The target was a DUF4251 domain-containing protein from Mucilaginibacter.

Target sequence: MSKTIKTFIFILSFFLATQLSYGQKQLLSYEDMKYLIENNLGKADTFMVAKGYTITKSNIKKKTRTYMATMQGGTKSSVEVRADGRKIFVEIDTDDISQYNMIHNSIAQFLVTSGTVPADIQSYNVKDLGMIYISINDTVPYSPIRKDYDIHLVADKNITSYN

Starting nanobody, numbered sequentially along the chain: QVQLQESGGGLVQAGGSLRLSCAASGSISGAVQTGWYRQAPGKEREFVAAILRGGITNYADSVKGRFTISRDNAKNTVYLQMNSLKPEDTAVYYCAVLLDDDTGQPYWGQGTQVTVSS

Predicted structure:
Amino acid sequence: MSKTIKTFIFILSFFLATQLSYGQKQLLSYEDMKYLIENNLGKADTFMVAKGYTITKSNIKKKTRTYMATMQGGTKSSVEVRADGRKIFVEIDTDDISQYNMIHNSIAQFLVTSGTVPADIQSYNVKDLGMIYISINDTVPYSPIRKDYDIHLVADKNITSYN
Amino acid sequence: QVQLQESGGGLVQAGGSLRLSCAASGSISGAVQTGWYRQAPGKEREFVAAILRGGITNYADSVKGRFTISRDNAKNTVYLQMNSLKPEDTAVYYCAVLLDDDTGQPYWGQGTQVTVSS
């Protein structure tokens, strides 16, 4: 293998490693949402804290946890996990476009195009997760224009309820 | 319900150390999360450190490697060891305990002042 090819392979490997190191741990991926629906609330607590979130609410009657993080650049994400009988609900409220893109880019192919959902809500039938509903609202007072993203995952229960 | 009282704050020179204590009026061994937050004048309250029921700890990036949270369940007390203090660490430090009860909100102490002089 020529010296130039070995140098390119080393540089590419270094770039890939640094790309992974620079990824924000607070951004929830497709696989992170899968973890949340497959595990109990106690494991969700540990997982979300390791992702750089703080637990801000814990309600035993509502079977909920709420987590919050302030992202680099000052944007915020709020995540609620609720275990309700046979369903698990994960709600991400965020003004961070990178968080929206991380989810949307991984599910875009699952867009539901039937006329059974409201036009202002994008719906995705994601076989490994469940139904994902996204609504996007403009926040008028910002410059440049910011958007508020509300991402709801409704999954059939894949885990034993912690309660 | 739990009542929280912080202590150990004060004035310290940059590079110095302080140990904060948070005494709880009841058991905190089952708390979902026990932690420390701080608020500097004119800023929002910010996360500093937490310890989960299972013993996992988490730190804000700005304090990681300098601060250590610990818990003594027998004394119902949470500690924050603060080393290599900087003027930027100047704030009121609050103890917070999140119980898994039907209030849904953390219990907060009244806070203790930490002032780091240059």

All structures and outcomes described here came from computational prediction, and none was measured in the laboratory.

## Leu98 to Phe

Changing Leu98 to Phe in the binder's CDR3 was predicted to be deleterious relative to the parent, initially the starting design. Leucine had rested against Ile55, Lys57 and Ser58 on a target strand, whereas the mutant could not be placed reliably. A rigid aromatic ring may have fitted this surface less well.

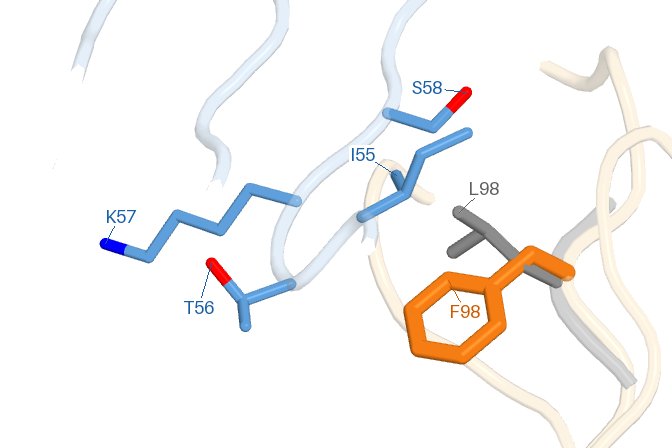
Leu98 to Phe beside target Ile55 to Ser58, with the old side chain in gray, the new one in orange and target residues in blue. The close-ups each come from a single predicted structure, whose polar contacts are dashed; the text follows the consensus of the predictions, so the two can differ.

## Leu52 to Tyr, Leu98 to Phe and Asp100 to Ile

Together, Leu52 to Tyr, Leu98 to Phe and Asp100 to Ile were predicted to be strongly deleterious, and left the binding mode uncertain. In the parent, Leu52 in CDR2 had touched the target's helical Asp45 and Val49, while Asp100 in CDR3 had hydrogen-bonded to target Ser58 and paired with Arg65. Isoleucine could make neither polar interaction. The loss exceeded that from Phe98 alone, suggesting a cost from at least one other edit.

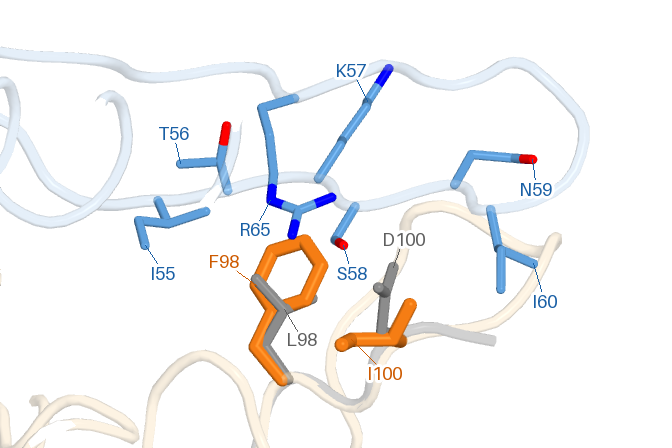
Asp100 to Ile and Leu98 to Phe, overlaid on the parent's pose, with target Ile55 to Ile60 and Arg65.

## Ser29 to Ala

The CDR1 edit Ser29 to Ala was predicted to be neutral. Neither residue made lasting contact with the target, so the hydroxyl appeared dispensable. The parent was retained.

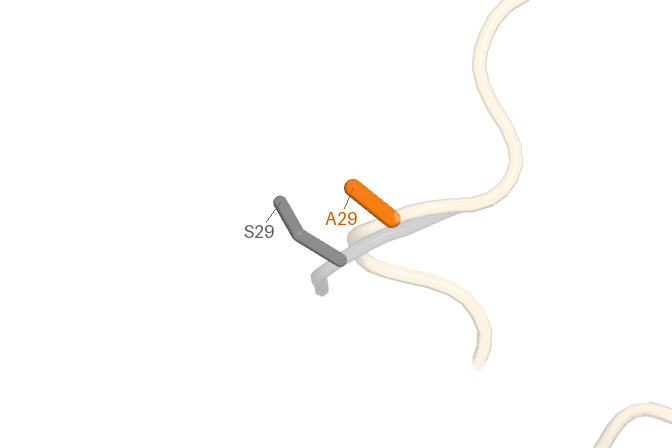
Ser29 to Ala, with no target residue near enough to draw.

## Gly104 to Arg

A strongly deleterious effect was predicted for Gly104 to Arg in CDR3. The glycine had formed a main-chain hydrogen bond with the backbone of target Ser58, but no dependable complex emerged with arginine. A long, positive side chain was probably ill suited to a target segment bearing Lys57, Lys61 and Lys62.

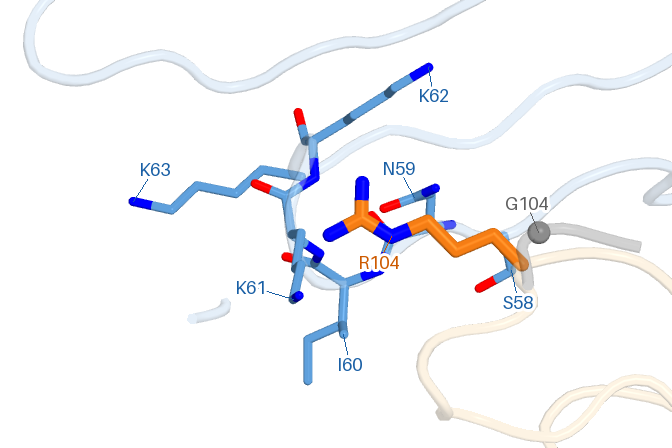
Gly104 to Arg, overlaid on the parent's pose, with target Ser58 to Lys63.

## Arg53 to Ser

Replacing Arg53 with Ser in CDR2 was predicted to be neutral, and the edit was not kept. The arginine had lain near the similarly charged target Arg65, while serine had no persistent partner. Any repulsion thus relieved seems to have mattered little.

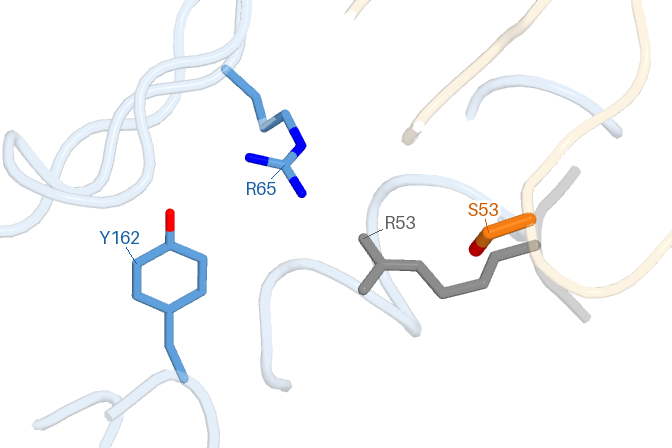
Arg53 to Ser with target Arg65 and Tyr162.

## Thr34 to Met

Thr34 to Met, in CDR1, was predicted to be neutral and left the parent in place. Neither side chain engaged the target consistently. Binder Val32 lost its contact with target Ile55, apparently at little cost.

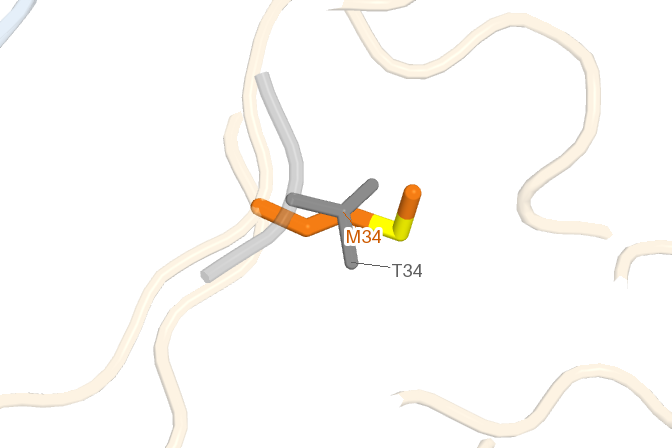
Thr34 to Met, with no target residue close enough to show.

## Gly104 to Asn

For Gly104 to Asn, the predicted effect was neutral, so glycine stayed. The backbone bond to target Ser58 gave way to contacts with Lys57 and Asn59, which may have compensated. The position could evidently accept a short, polar side chain.

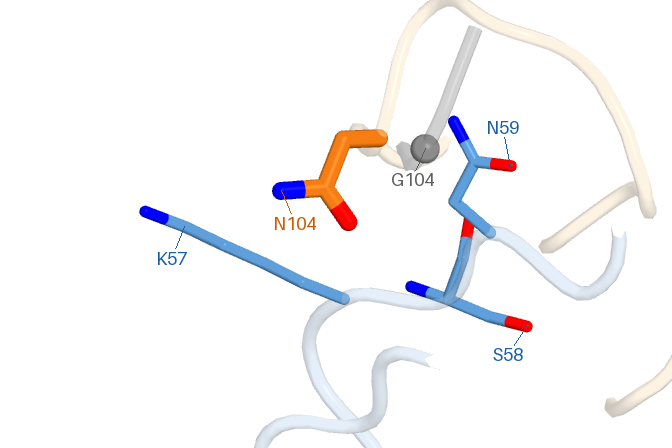
Gly104 to Asn with target Lys57, Ser58 and Asn59.

## Arg53 to Ile, Asp102 to Trp and Gly104 to Glu

The mutant combining Arg53 to Ile, Asp102 to Trp and Gly104 to Glu was predicted to be highly deleterious, with no trustworthy placement on the target. Isoleucine removed the charge near target Arg65, but tryptophan could not reproduce the salt bridge from Asp102 in CDR3 to target Lys61. Glutamate added a long side chain where glycine had bonded to target Ser58. Their individual effects could not be separated.

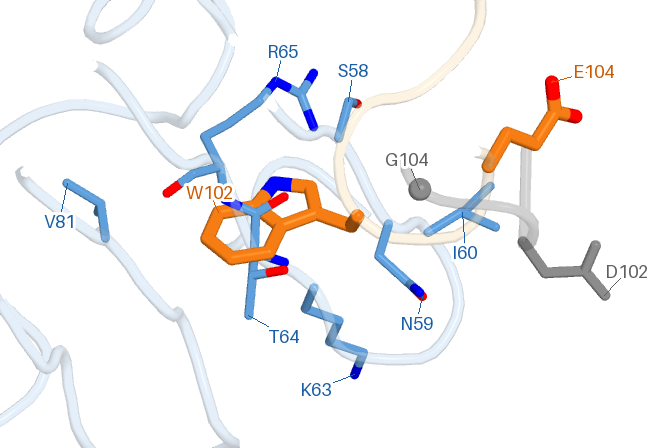
Asp102 to Trp and Gly104 to Glu, overlaid on the parent's pose, with target residues including Ser58, Asn59, Ile60 and Arg65.

## Leu99 to Thr

The CDR3 edit Leu99 to Thr was predicted to be neutral and was not carried forward. Both residues only grazed target Ser58, suggesting that this side chain contributed little.

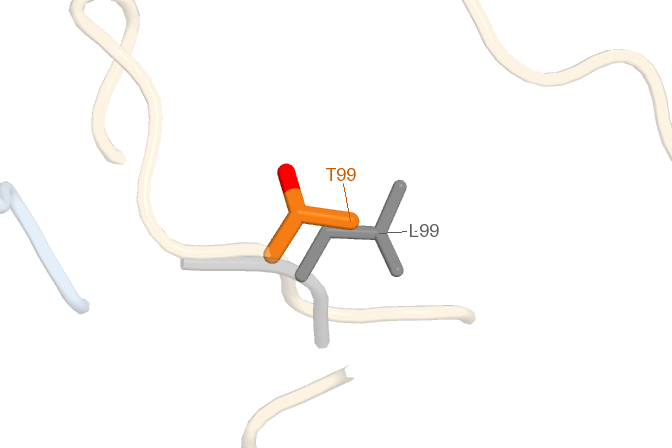
Leu99 to Thr, with no target residue within drawing range.

## Gly104 to Lys

Gly104 to Lys was predicted to be strongly deleterious. The parent's backbone pairing with target Ser58 was replaced by an uncertain binding mode. As with arginine, length, positive charge or both probably conflicted with the lysine-rich target segment.

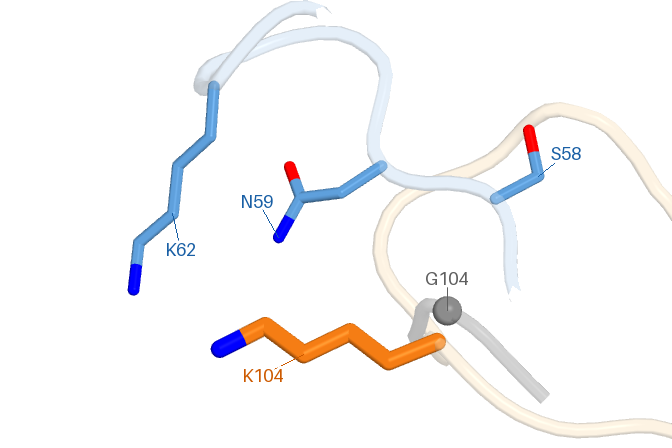
Gly104 to Lys with target Ser58, Asn59 and Lys62.

## Asn58 to Leu, Asp101 to Asn and Gly104 to Leu

A large deleterious effect was predicted when Asn58 to Leu, Asp101 to Asn and Gly104 to Leu were combined. Binder Asn58 in CDR2 had lain against target Val49, and Asp101 in CDR3 had brushed target Ser58, Asn59 and Ile60. The mutant had no well-defined position. Leucine may have crowded the backbone bond at position 104, although no edit was isolated.

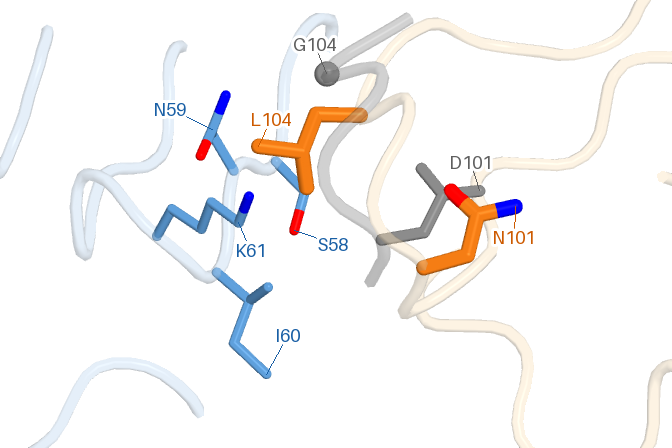
Gly104 to Leu and Asp101 to Asn, overlaid on the parent's pose, with target Ser58 to Lys61.

## Asp100 to Phe

On its own, Asp100 to Phe was predicted to be severely deleterious, and the complex could not be modelled with confidence. Phenylalanine could supply neither the hydrogen bond to target Ser58 nor the salt bridge to Arg65. The site appeared to need a compact, polar residue.

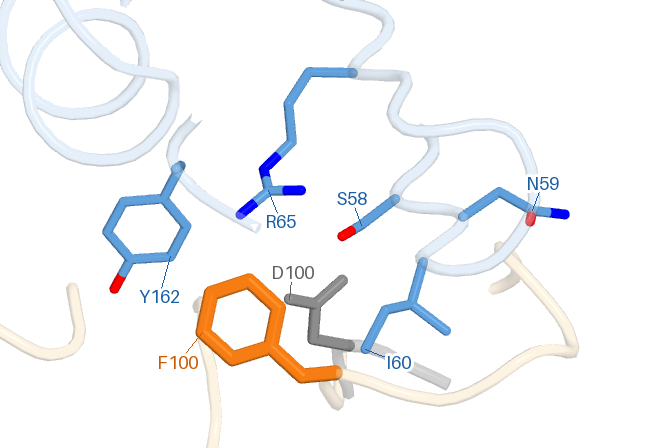
Asp100 to Phe, overlaid on the parent's pose, with target Ser58, Asn59, Ile60, Arg65 and Tyr162.

## Asp100 to Asn

Asp100 to Asn was predicted to be beneficial, and this mutant became the parent. Asparagine gave up the salt bridge to target Arg65 but kept the hydrogen bond to Ser58, and it now lay against Ile60 and bonded to its backbone. Unlike a charged carboxylate, an amide can donate hydrogen bonds as well as accept them, which may have mattered more here than charge.

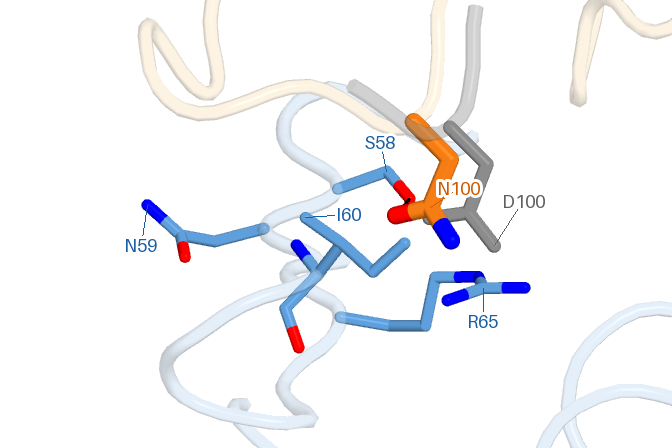
Asp100 to Asn with target Ser58, Asn59, Ile60 and Arg65.

## Leu52 to Glu, Arg53 to Tyr and Gly104 to Lys

In combination, Leu52 to Glu, Arg53 to Tyr and Gly104 to Lys were predicted to be strongly deleterious. No reliable arrangement was found. In this parent, Leu52 had contacted target Asp45, Val49 and Ile55, so glutamate may have placed a negative charge near both an acid and a nonpolar patch. Tyrosine removed the charge beside target Arg65. However, Lys104 alone had been highly unfavorable in the earlier parent and might have explained the whole loss.

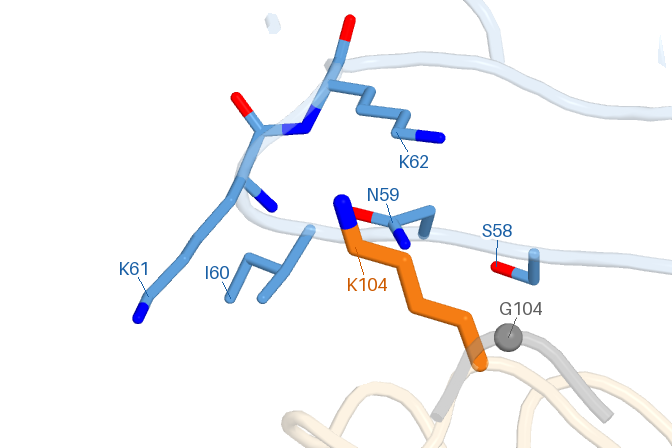
Gly104 to Lys, overlaid on the parent's pose, with target Ser58 to Lys62.

## Gln105 to Glu

A beneficial effect was predicted for Gln105 to Glu in CDR3, and the edit joined Asn100 in the new parent. Glutamine had rested against target Lys57, and the similarly shaped glutamate preserved that contact while adding a salt bridge. Binder Asp101 also gained a main-chain hydrogen bond with target Ile60, suggesting a better-seated loop.

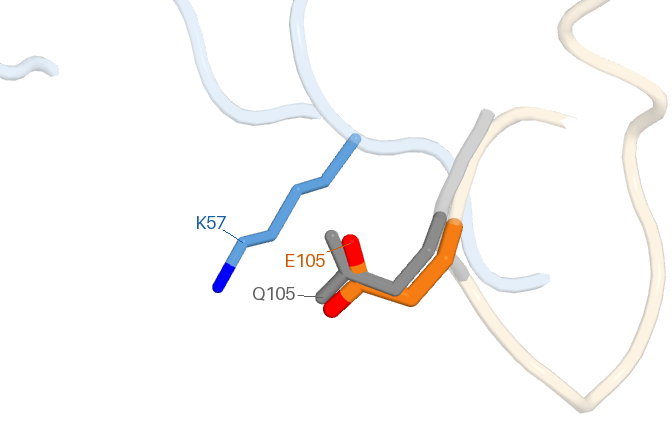
Gln105 to Glu with target Lys57.

## Leu52 to Lys

Changing Leu52 to Lys was predicted to be highly deleterious. Leucine's contacts with target Asp45, Val49 and Ile55 gave way to a poorly determined complex. Although lysine could in principle have paired with Asp45, a long, charged side chain probably suited the nonpolar Val49 and Ile55 badly.

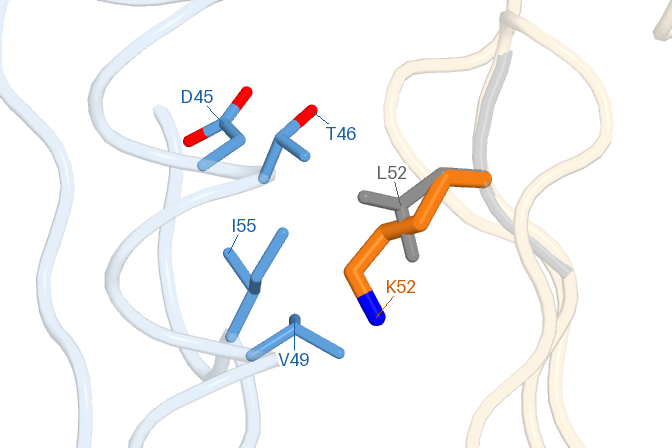
Leu52 to Lys, overlaid on the parent's pose, with target Asp45, Thr46, Val49 and Ile55.

## Val32 to Leu, Leu52 to Ser and Gly104 to Asp

Made together, Val32 to Leu, Leu52 to Ser and Gly104 to Asp were predicted to be beneficial, and all were kept. Asp104 retained the backbone bond to target Ser58, adding a hydrogen bond to Asn59 and a salt bridge to Lys62. Leu32 in CDR1 stayed against target Arg65 but no longer touched Ile55, and Ser52 kept only the contact with Val49.

Elsewhere, binder Gln33 gained contact with target Thr54, and binder Ile56 with Val49. Binder Asn58 exchanged its packing against Val49 for a hydrogen bond to that residue's backbone. In the framework, Glu44 lost its salt bridge to target Lys76, and Lys64 was no longer near the positive target Lys25. Asp104 offered a plausible explanation for the gain, but no edit could be credited individually.

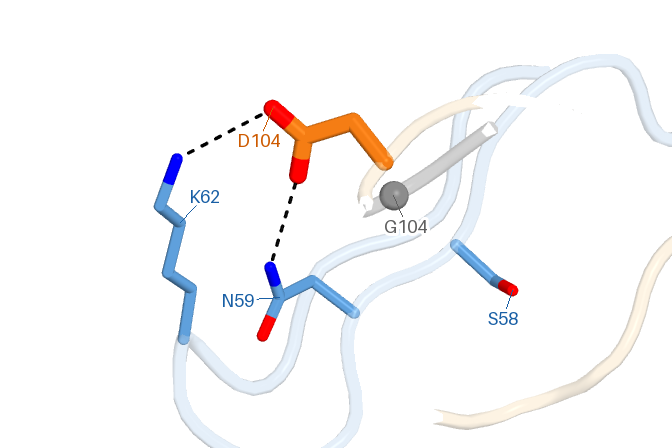
Gly104 to Asp with target Ser58, Asn59 and Lys62.

## The final design and the target's preferences

The best design carried Leu32, Ser52, Asn100, Asp104 and Glu105. It was predicted to be far better than the start, with a confidently modelled interface.

Final sequence: QVQLQESGGGLVQAGGSLRLSCAASGSISGALQTGWYRQAPGKEREFVAAISRGGITNYADSVKGRFTISRDNAKNTVYLQMNSLKPEDTAVYYCAVLLNDDTDEPYWGQGTQVTVSS

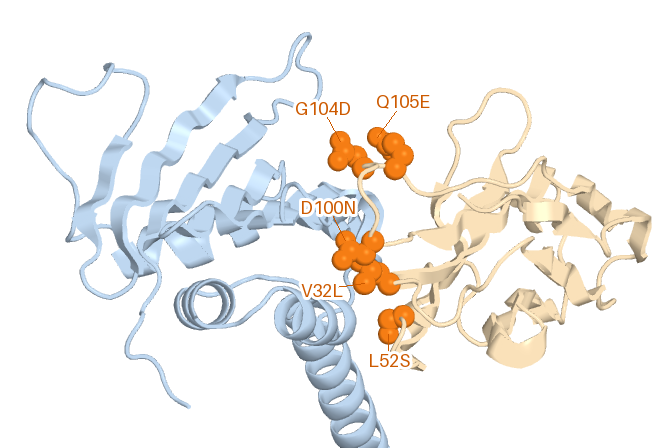
The final complex, with the target in pale blue, the binder in pale orange and side chains differing from the start as orange spheres.

The predictions favored a CDR3 that followed the target from Ile55 to Lys62, with backbone hydrogen bonds to Ser58, Asn59 and Ile60. Binder position 98 preferred leucine to phenylalanine against the strand, and position 100 favored a small amide that bonded to target Ile60 and, in the final model, Arg65. Glutamate at 105 complemented target Lys57, while aspartate at 104, tested only in combination, complemented Lys62. Binder Gln33 and Phe47 covered the strand around Thr54, Leu32 met Arg65, and uncharged CDR2 residues at 52, 56 and 58 surrounded target Val49.

The predictions argued against phenylalanine at binder positions 98 and 100, lysine at 52, and long, positive side chains at 104. Single edits at 29, 34, 53 and 99 made little difference. Overall, the modelled target favored compact, hydrogen-bonding side chains along CDR3, with negative charge placed where it could reach a lysine.